Let's begin with a valine. It sits between two phenylalanines, in a short loop joining two helices of our target, myb/SANT-like DNA-binding domain-containing protein 1 from the tephritid fruit flies. That loop and its flanking helices are the site facing our 78-residue minibinder.

Here is the target: MDAGKEKRKKRSQWHKEEVDLLLDLWEEKLPQLRGCKRNSHVYADMAVEMATRGFVFSANEIQVKIHNLTNKYRDEKKIVGPSGGTPSAWGHYNKVHQILGATSPLTWKQ

And here is the starting binder: PPPGAPLHEMTPPERREALLRHRANARRKLRRTRRRAKAARGSRRLHRRLIREARNFARILRFWFRELRQAEREIAAQ

Predicted starting complex, target first:
């Protein structure tokens, strides 16, 4: 048939299992991330924990991923609305909401 | 053991084998990052970032070296 079409773009370097673990670690480390002016050591600790599962990311890569997840959550939250009445199509929305939406915006500095 | 399995759920021989594989992967990323840093010497900002990333991978390797030694001690104690 049309198997001659170009192959799809390369995949993101973050697979589902990697993101799932990252979200668990993010939730666990959230008090440390909020409580420190400088939190680069927290991201480095997360990188080591990811590595115990064979998932090799630098602290910088982890920080960037969390930043991108935060931005995507904020964009999706505009679609979902304040009451959460419209479900999000983004598979990580509920977990990221549990991390970011469970606290007052005044206490969030990340 | 399955990919992504926690190290503490493995037997000491399984953990040793997993750590050897993880070390090889991190060494590859470290070598690539160092090569990129050398190529980026014309950009101070990019060069410093890549050196920092290389240090992060080196920290991971040091951690795994310690874990590998621990697994080998546990094997020897059995």
């Amino acid at each position: 048939m049309d198997a001659g079409k170009e192959k799809r773009k390369k995949r993101s370097q973050w697979h589902k299992e990697e993101v799932d673990l990252l979200l668990d670690l993010w939730e666990e480390k959230l008090p440390q991330l909020r409580g420190c002016k400088r939190n680069s050591h927290v991201y480095a600790d997360m990188a080591v924990e990811m590595a115990t599962r064979g998932f090799v990311f630098s602290a910088n890569e982890i920080q960037v991923k969390i930043h991108n997840l935060t931005n995507k959550y904020r964009d999706e939250k505009k679609i979902v609305g304040p009451s959460g009445g419209t479900p999000s199509a983004w598979g990580h929305y509920n977990k990221v909401h549990q991390i970011l939406g469970a606290t007052s915006p005044l206490t969030w500095k990340q | 053991p399955p990919p992504g399995a926690p190290l503490h759920e493995m037997t000491p021989p399984e953990r040793r084998e997993a750590l050897l594989r993880h070390r090889a992967n991190a060494r590859r990323k470290l070598r690539r990052t160092r090569r990129r840093a050398k190529a980026a010497r014309g950009s101070r900002r990019l060069h410093r970032r890549l050196i920092r990333e290389a240090r992060n991978f080196a920290r991971i390797l040091r951690f795994w070296f310690r874990e590998l030694r621990q697994a080998e001690r546990e094997i020897a104690a059995q």

Everything that follows is computed rather than measured: the structures are modelled, and the effects on binding are predicted from their interfaces. Each candidate makes one substitution in the parent, meaning the best binder so far.

## Candidate 1: P6V

For P6V, predicted binding to the target is lower. In the parent, this proline lies in the binder's opening loop and rests against target R53. With valine, the model gives no reliable placement. Proline restricts the backbone, so perhaps it holds the loop in a useful shape. We keep it.

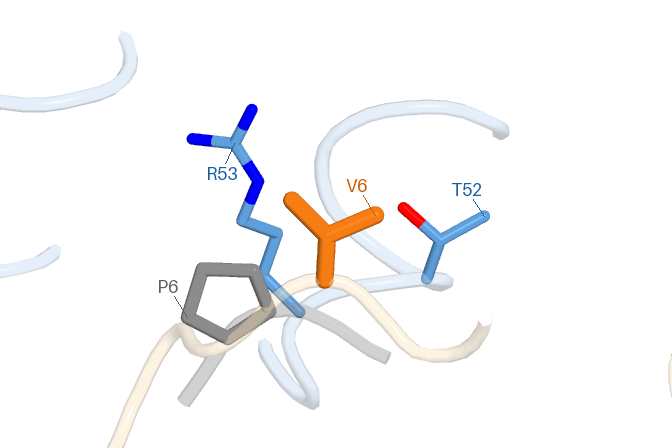
P6V beside target T52 and R53, with the old side chain gray, the new one orange and target residues blue. These views use one predicted model apiece and draw its polar contacts as dashes; the discussion ignores those that don't recur across predictions.

## Candidate 2: F57L

The binder with F57L is predicted to underperform the parent. Binder F57, on helix 2, lies across target V56, S58 and the target's own F57. The leucine variant cannot be positioned with confidence, so we can only suspect that leucine covers this stretch less well than a broad, flat ring.

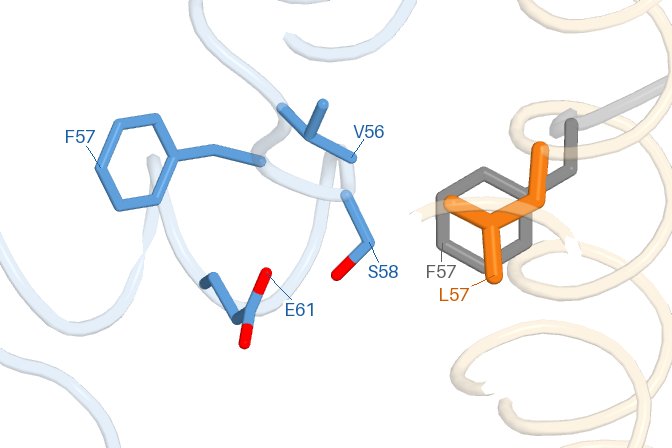
Binder F57L with target V56, F57, S58 and E61.

## Candidate 3: N56S

Think of N56S as a predicted upgrade to binding. The asparagine, on binder helix 2, sits against target S58. Serine keeps that contact and adds a hydrogen bond to the backbone of target A59, plausibly because its short side chain puts a hydroxyl at a suitable distance. Binder E53 also ends up near the like-charged target E61, apparently an affordable cost. This candidate becomes the parent.

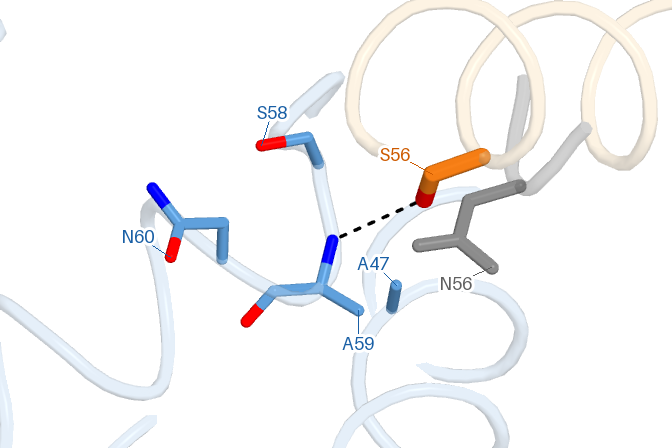
N56S among target A47, S58, A59 and N60.

## Candidate 4: A5L

With A5L we modify the binder's opening loop, and computed affinity holds steady. Alanine only grazes target T52 and R53, and leucine, despite its size, does no more. Elsewhere, binder A26 settles against target V56 without evident benefit. The parent stays.

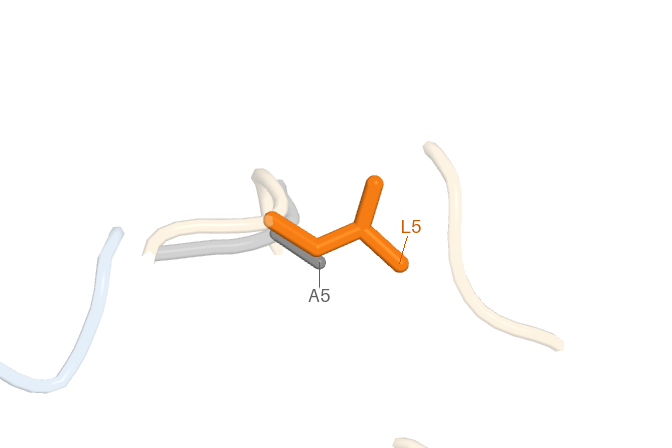
A5L, with no target residue near enough to be drawn.

## Candidate 5: P3Q

For P3Q, modelled binding is steady. This loop proline leans on target F55, and so does glutamine. The contact seems not to require a proline ring, but the substitution earns no place in the parent.

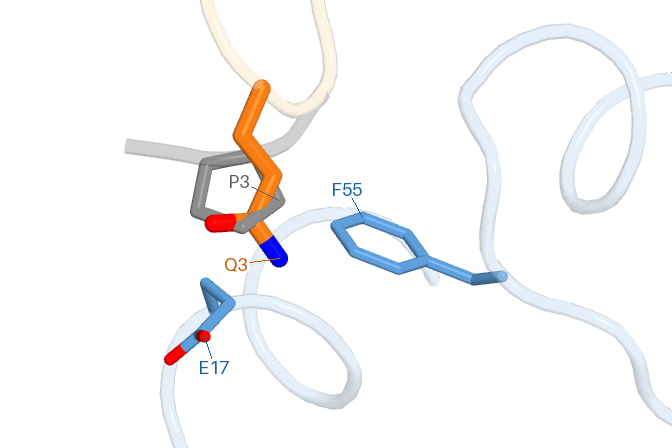
P3Q with target E17 and F55.

## Candidate 6: F57I

The binder with F57I roughly matches the parent in predicted binding. Where phenylalanine spans target V56 through S58, isoleucine just brushes V56. But look elsewhere: binder L7 gains a backbone-to-backbone hydrogen bond with target T52, binder A26 meets target V56, and binder K29 forms a salt bridge with target E61. Those gains may offset the lost ring. We retain phenylalanine.

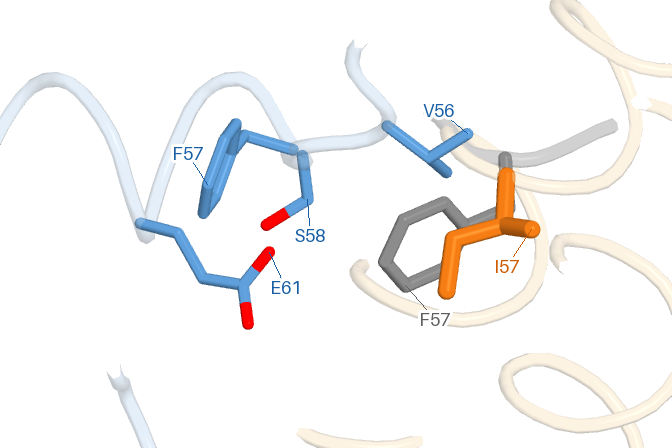
Binder F57I facing target V56, F57, S58 and E61.

## Candidate 7: F57V

Think of F57V as a downgrade to predicted binding. Like isoleucine, valine gives up the ring's broad contact and hardly reaches target V56. The salt bridge from binder K29 to target E61 appears again, but isoleucine's other gains do not. That bridge alone seems insufficient to pay for the lost packing.

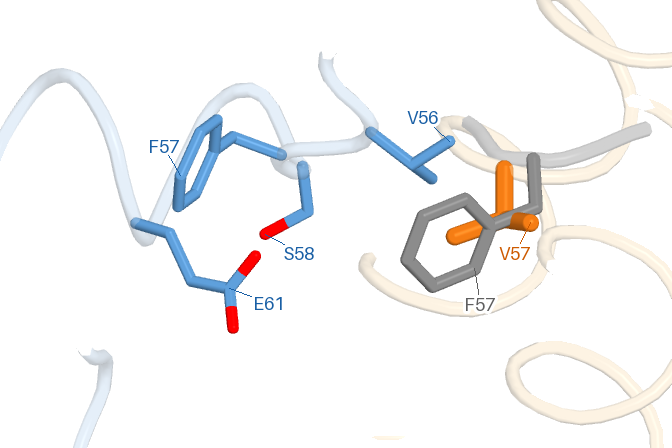
Binder F57V beside target V56, F57, S58 and E61.

## Candidate 8: A26V

Through A26V we alter binder helix 1, and expected affinity holds level. In this parent, alanine scarcely touches target V56, while valine fits against it. Pairing two nonpolar side chains sounds attractive, yet the added contact brings no clear advantage, and alanine stays.

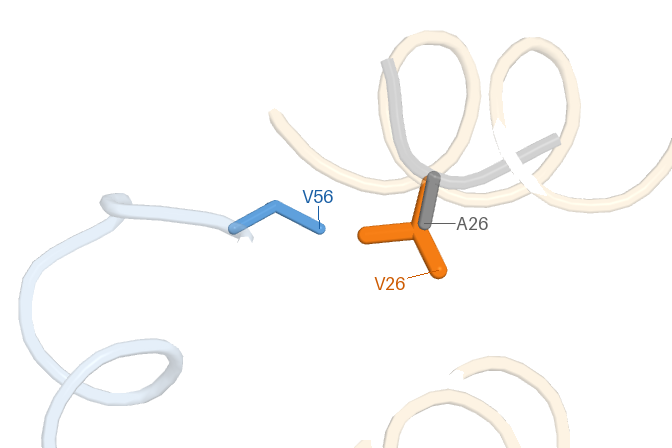
A26V next to target V56.

## Candidate 9: F57K

For F57K, predicted binding is far lower. We replace the ring lying over target V56 through S58 with a flexible, charged chain, and no trustworthy bound arrangement emerges. A likely reason is that lysine both loses the packing and brings a charge into a largely nonpolar contact. That would explain why it fares worse than leucine, isoleucine or valine.

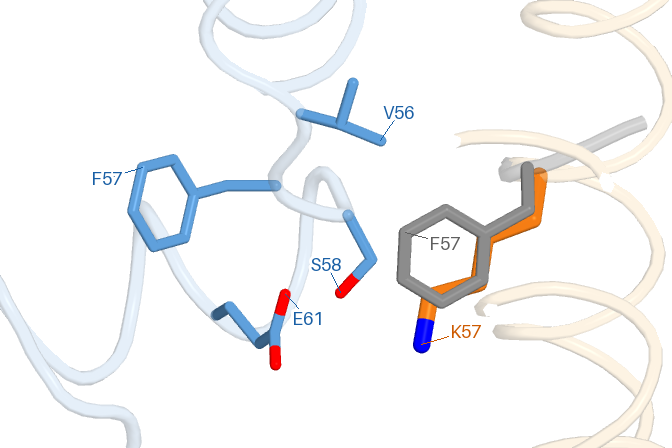
Binder F57K laid onto the parent's pose, with target V56, F57, S58 and E61.

## Candidate 10: A26M

The binder with A26M is computed to bind about as well as the parent. Methionine makes real contact with target V56, which alanine only skims. Meanwhile, binder K29 loses its hydrogen bond to that valine's backbone, and binder E53 comes away from target S58. Gain and losses may cancel, and we leave this substitution behind.

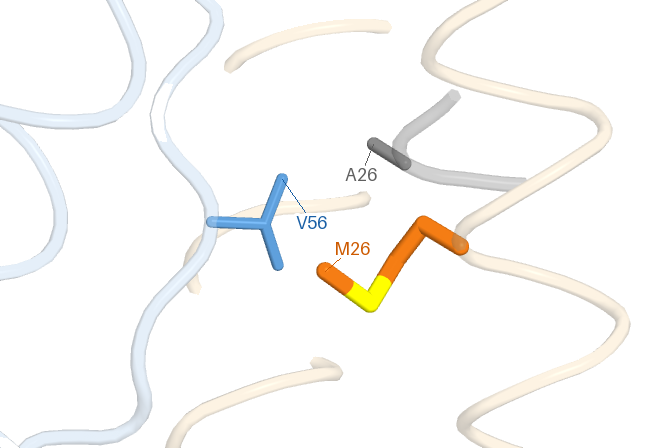
A26M alongside target V56.

## Candidate 11: R59W

Think of R59W as neutral for predicted binding. The arginine, on binder helix 2, lies along target A44 and V48 and forms a salt bridge with target D45. Tryptophan makes no consistent contact with the target at all. You might expect a penalty, and the contacts don't explain its absence. Arginine remains.

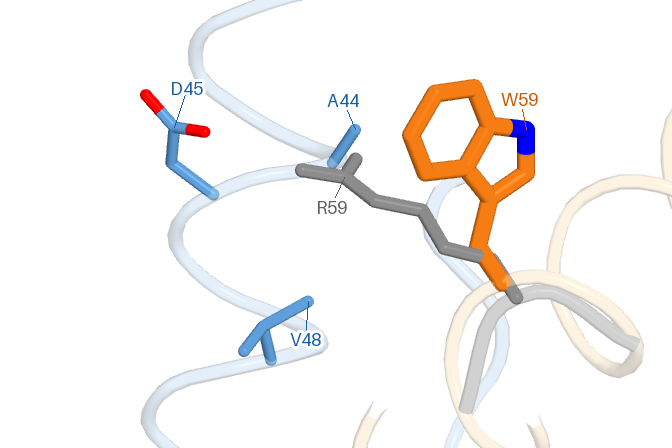
R59W with target A44, D45 and V48.

## Candidate 12: H22Y

With H22Y we change binder helix 1, and modelled affinity rises. Histidine rests on target G54; tyrosine covers G54 and extends to target R53 as well. Glycine has no side chain, leaving backbone open for a ring to lie on, and the longer tyrosine probably makes fuller use of that surface. We carry H22Y forward with N56S.

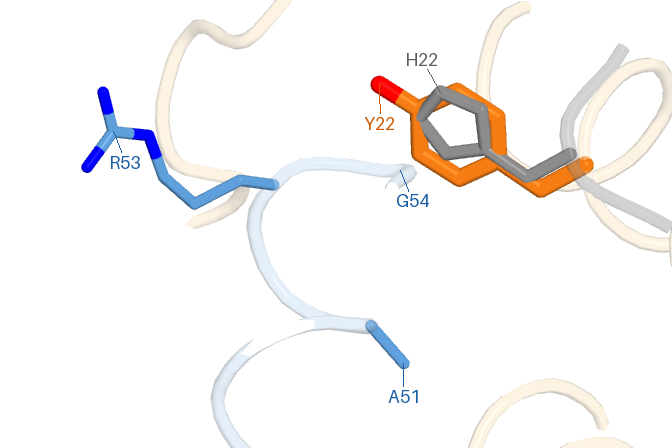
H22Y near target A51, R53 and G54.

## Candidate 13: W64Y

For W64Y, predicted binding is much higher. In the parent, this tryptophan on binder helix 2 presses against target A51 and V56 and donates a hydrogen bond to the A51 backbone. Tyrosine does the same, so the contacts alone don't account for so large a gain. Perhaps the smaller ring fits more comfortably, or its hydroxyl offers better bonding geometry. W64Y joins the parent.

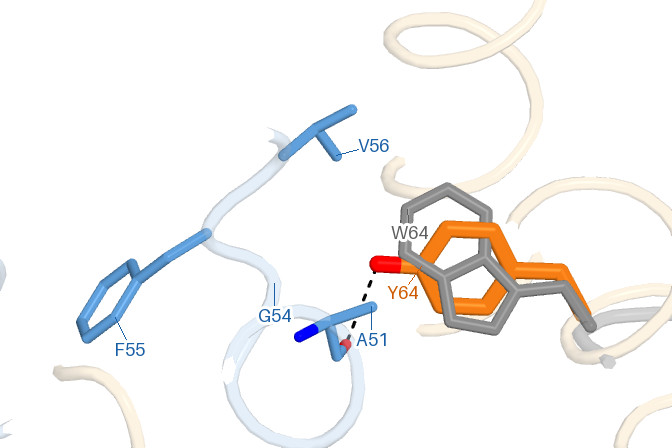
W64Y among target A51, G54, F55 and V56.

## Candidate 14: K29R

The binder with K29R is expected to match the parent. Lysine, on helix 1, lies against target V56 and hydrogen-bonds to its backbone. Arginine preserves the bond but trades the packing for a salt bridge with target E61, while binder N25 picks up contact with V56. It looks like an even exchange, and we keep lysine.

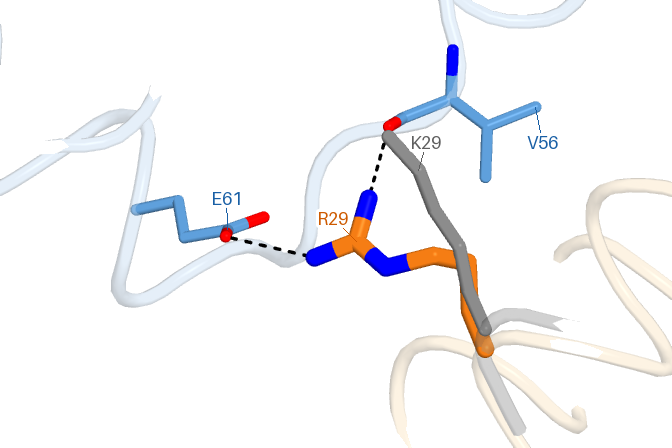
K29R with target V56 and E61.

## Candidate 15: N25F

Think of N25F as making little difference to computed binding. This asparagine on binder helix 1 has only glancing contact with target G54 and V56. Phenylalanine settles onto V56, but other binder residues already surround that valine, so there may be little left to gain. The parent is unchanged.

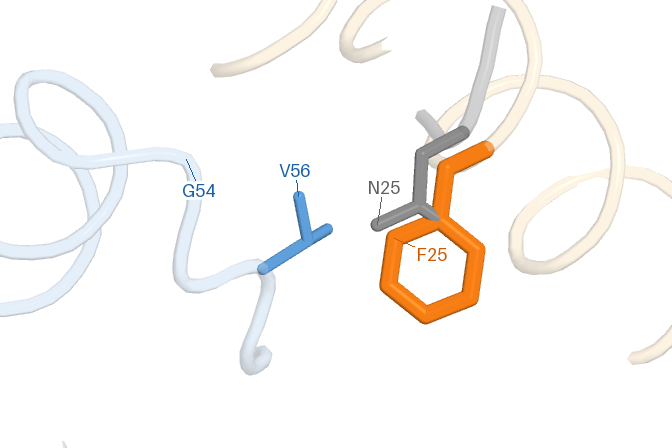
N25F beside target G54 and V56.

## Candidate 16: A26D

Through A26D we put a negative charge on binder helix 1, and predicted affinity holds steady. In the current parent, alanine does sit against target V56, and aspartate does too. Tolerating a charge suggests that this position is partly open to water. We stay with alanine.

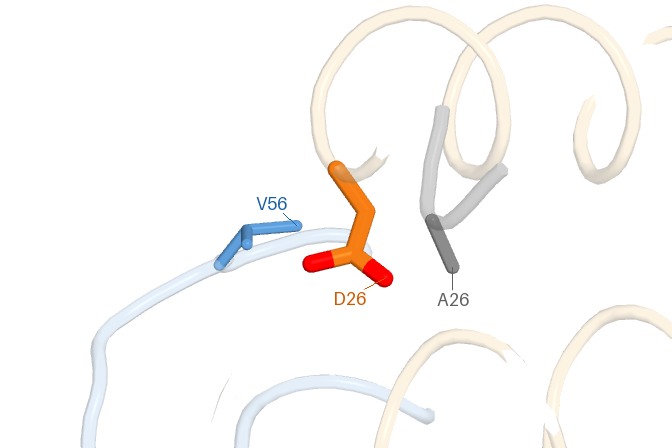
A26D facing target V56.

## Candidate 17: A26P

For A26P, modelled binding is about the same. Proline keeps alanine's contact with target V56, while things shift around it. Binder L7 gains a backbone hydrogen bond with target T52, and binder N25 takes up packing against V56 as binder K29 gives it up. Binder E53 loses its packing and hydrogen bond with target N60, bonding to target S58 instead. These shifts may balance out, though proline usually strains a helix. We don't adopt it.

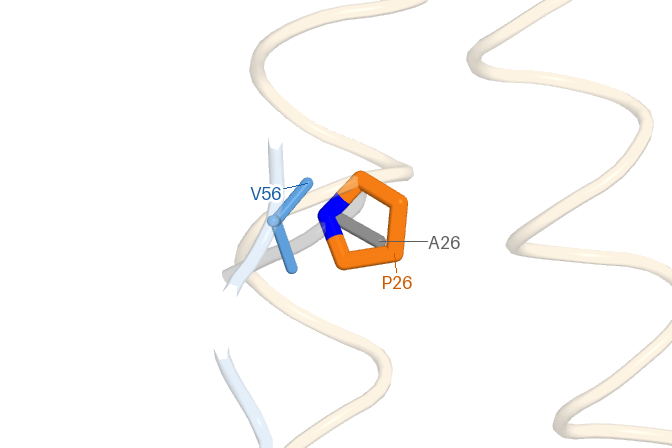
A26P near target V56.

## Candidate 18: A5S

The binder with A5S is predicted to perform on a par with the parent. Serine, like alanine, makes only faint contact with target T52 and R53. Since leucine is neutral here too, this loop side chain probably contributes little to the interface. Alanine stays.

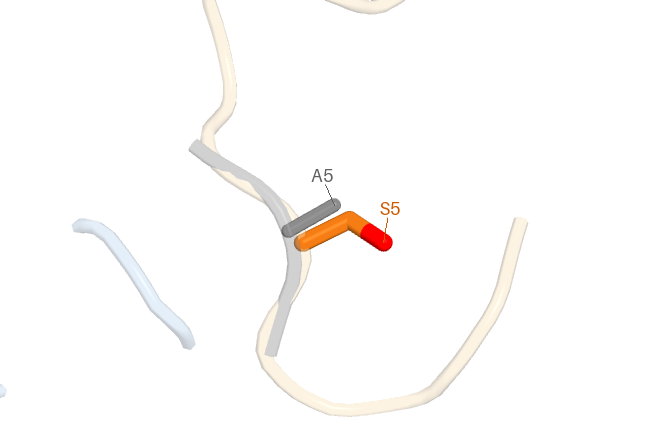
A5S, with no target residue close enough to show.

## What this target wants

Our best design carries N56S, H22Y and W64Y. It is predicted to bind far better than the starting binder, and its interface is modelled with confidence.

Here is its sequence: PPPGAPLHEMTPPERREALLRYRANARRKLRRTRRRAKAARGSRRLHRRLIREARSFARILRFYFRELRQAEREIAAQ

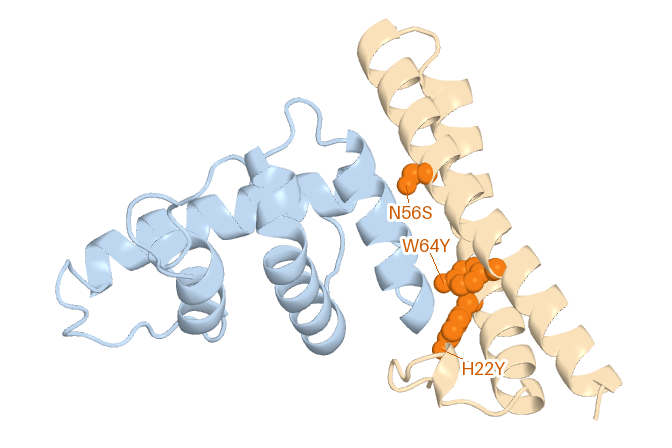
The whole final complex, with the target pale blue, the binder pale orange, and the side chains from H22Y, N56S and W64Y as orange spheres.

So what do the predictions favor? First, aromatic rings around the target's loop: tyrosine at binder position 22 over target R53 and G54, phenylalanine at binder position 57 across target V56 through S58, and tyrosine at binder position 64 against target A51 and V56. That last choice, tyrosine over tryptophan, gives the largest predicted gain.

Second, they favor polar groups that reach the target's backbone, as binder S56 does at target A59. Binder Y64 and K29 make similar bonds at target A51 and V56, and arginine serves about as well as lysine at position 29. In the binder's opening loop, proline is preferred to valine at position 6, against target R53. Binder G4, L7, E53, I60 and F63 also contact the target, but no candidate tests them.

Finally, the predictions argue against leucine, valine and especially lysine at binder position 57, where isoleucine only breaks even. They show no reward for the substitutions tried at binder positions 3, 5, 25, 26 and 59, even when these add bulk against target V56. What they favor is a better-fitting side chain at positions 22, 56 and 64, where the binder already meets the target.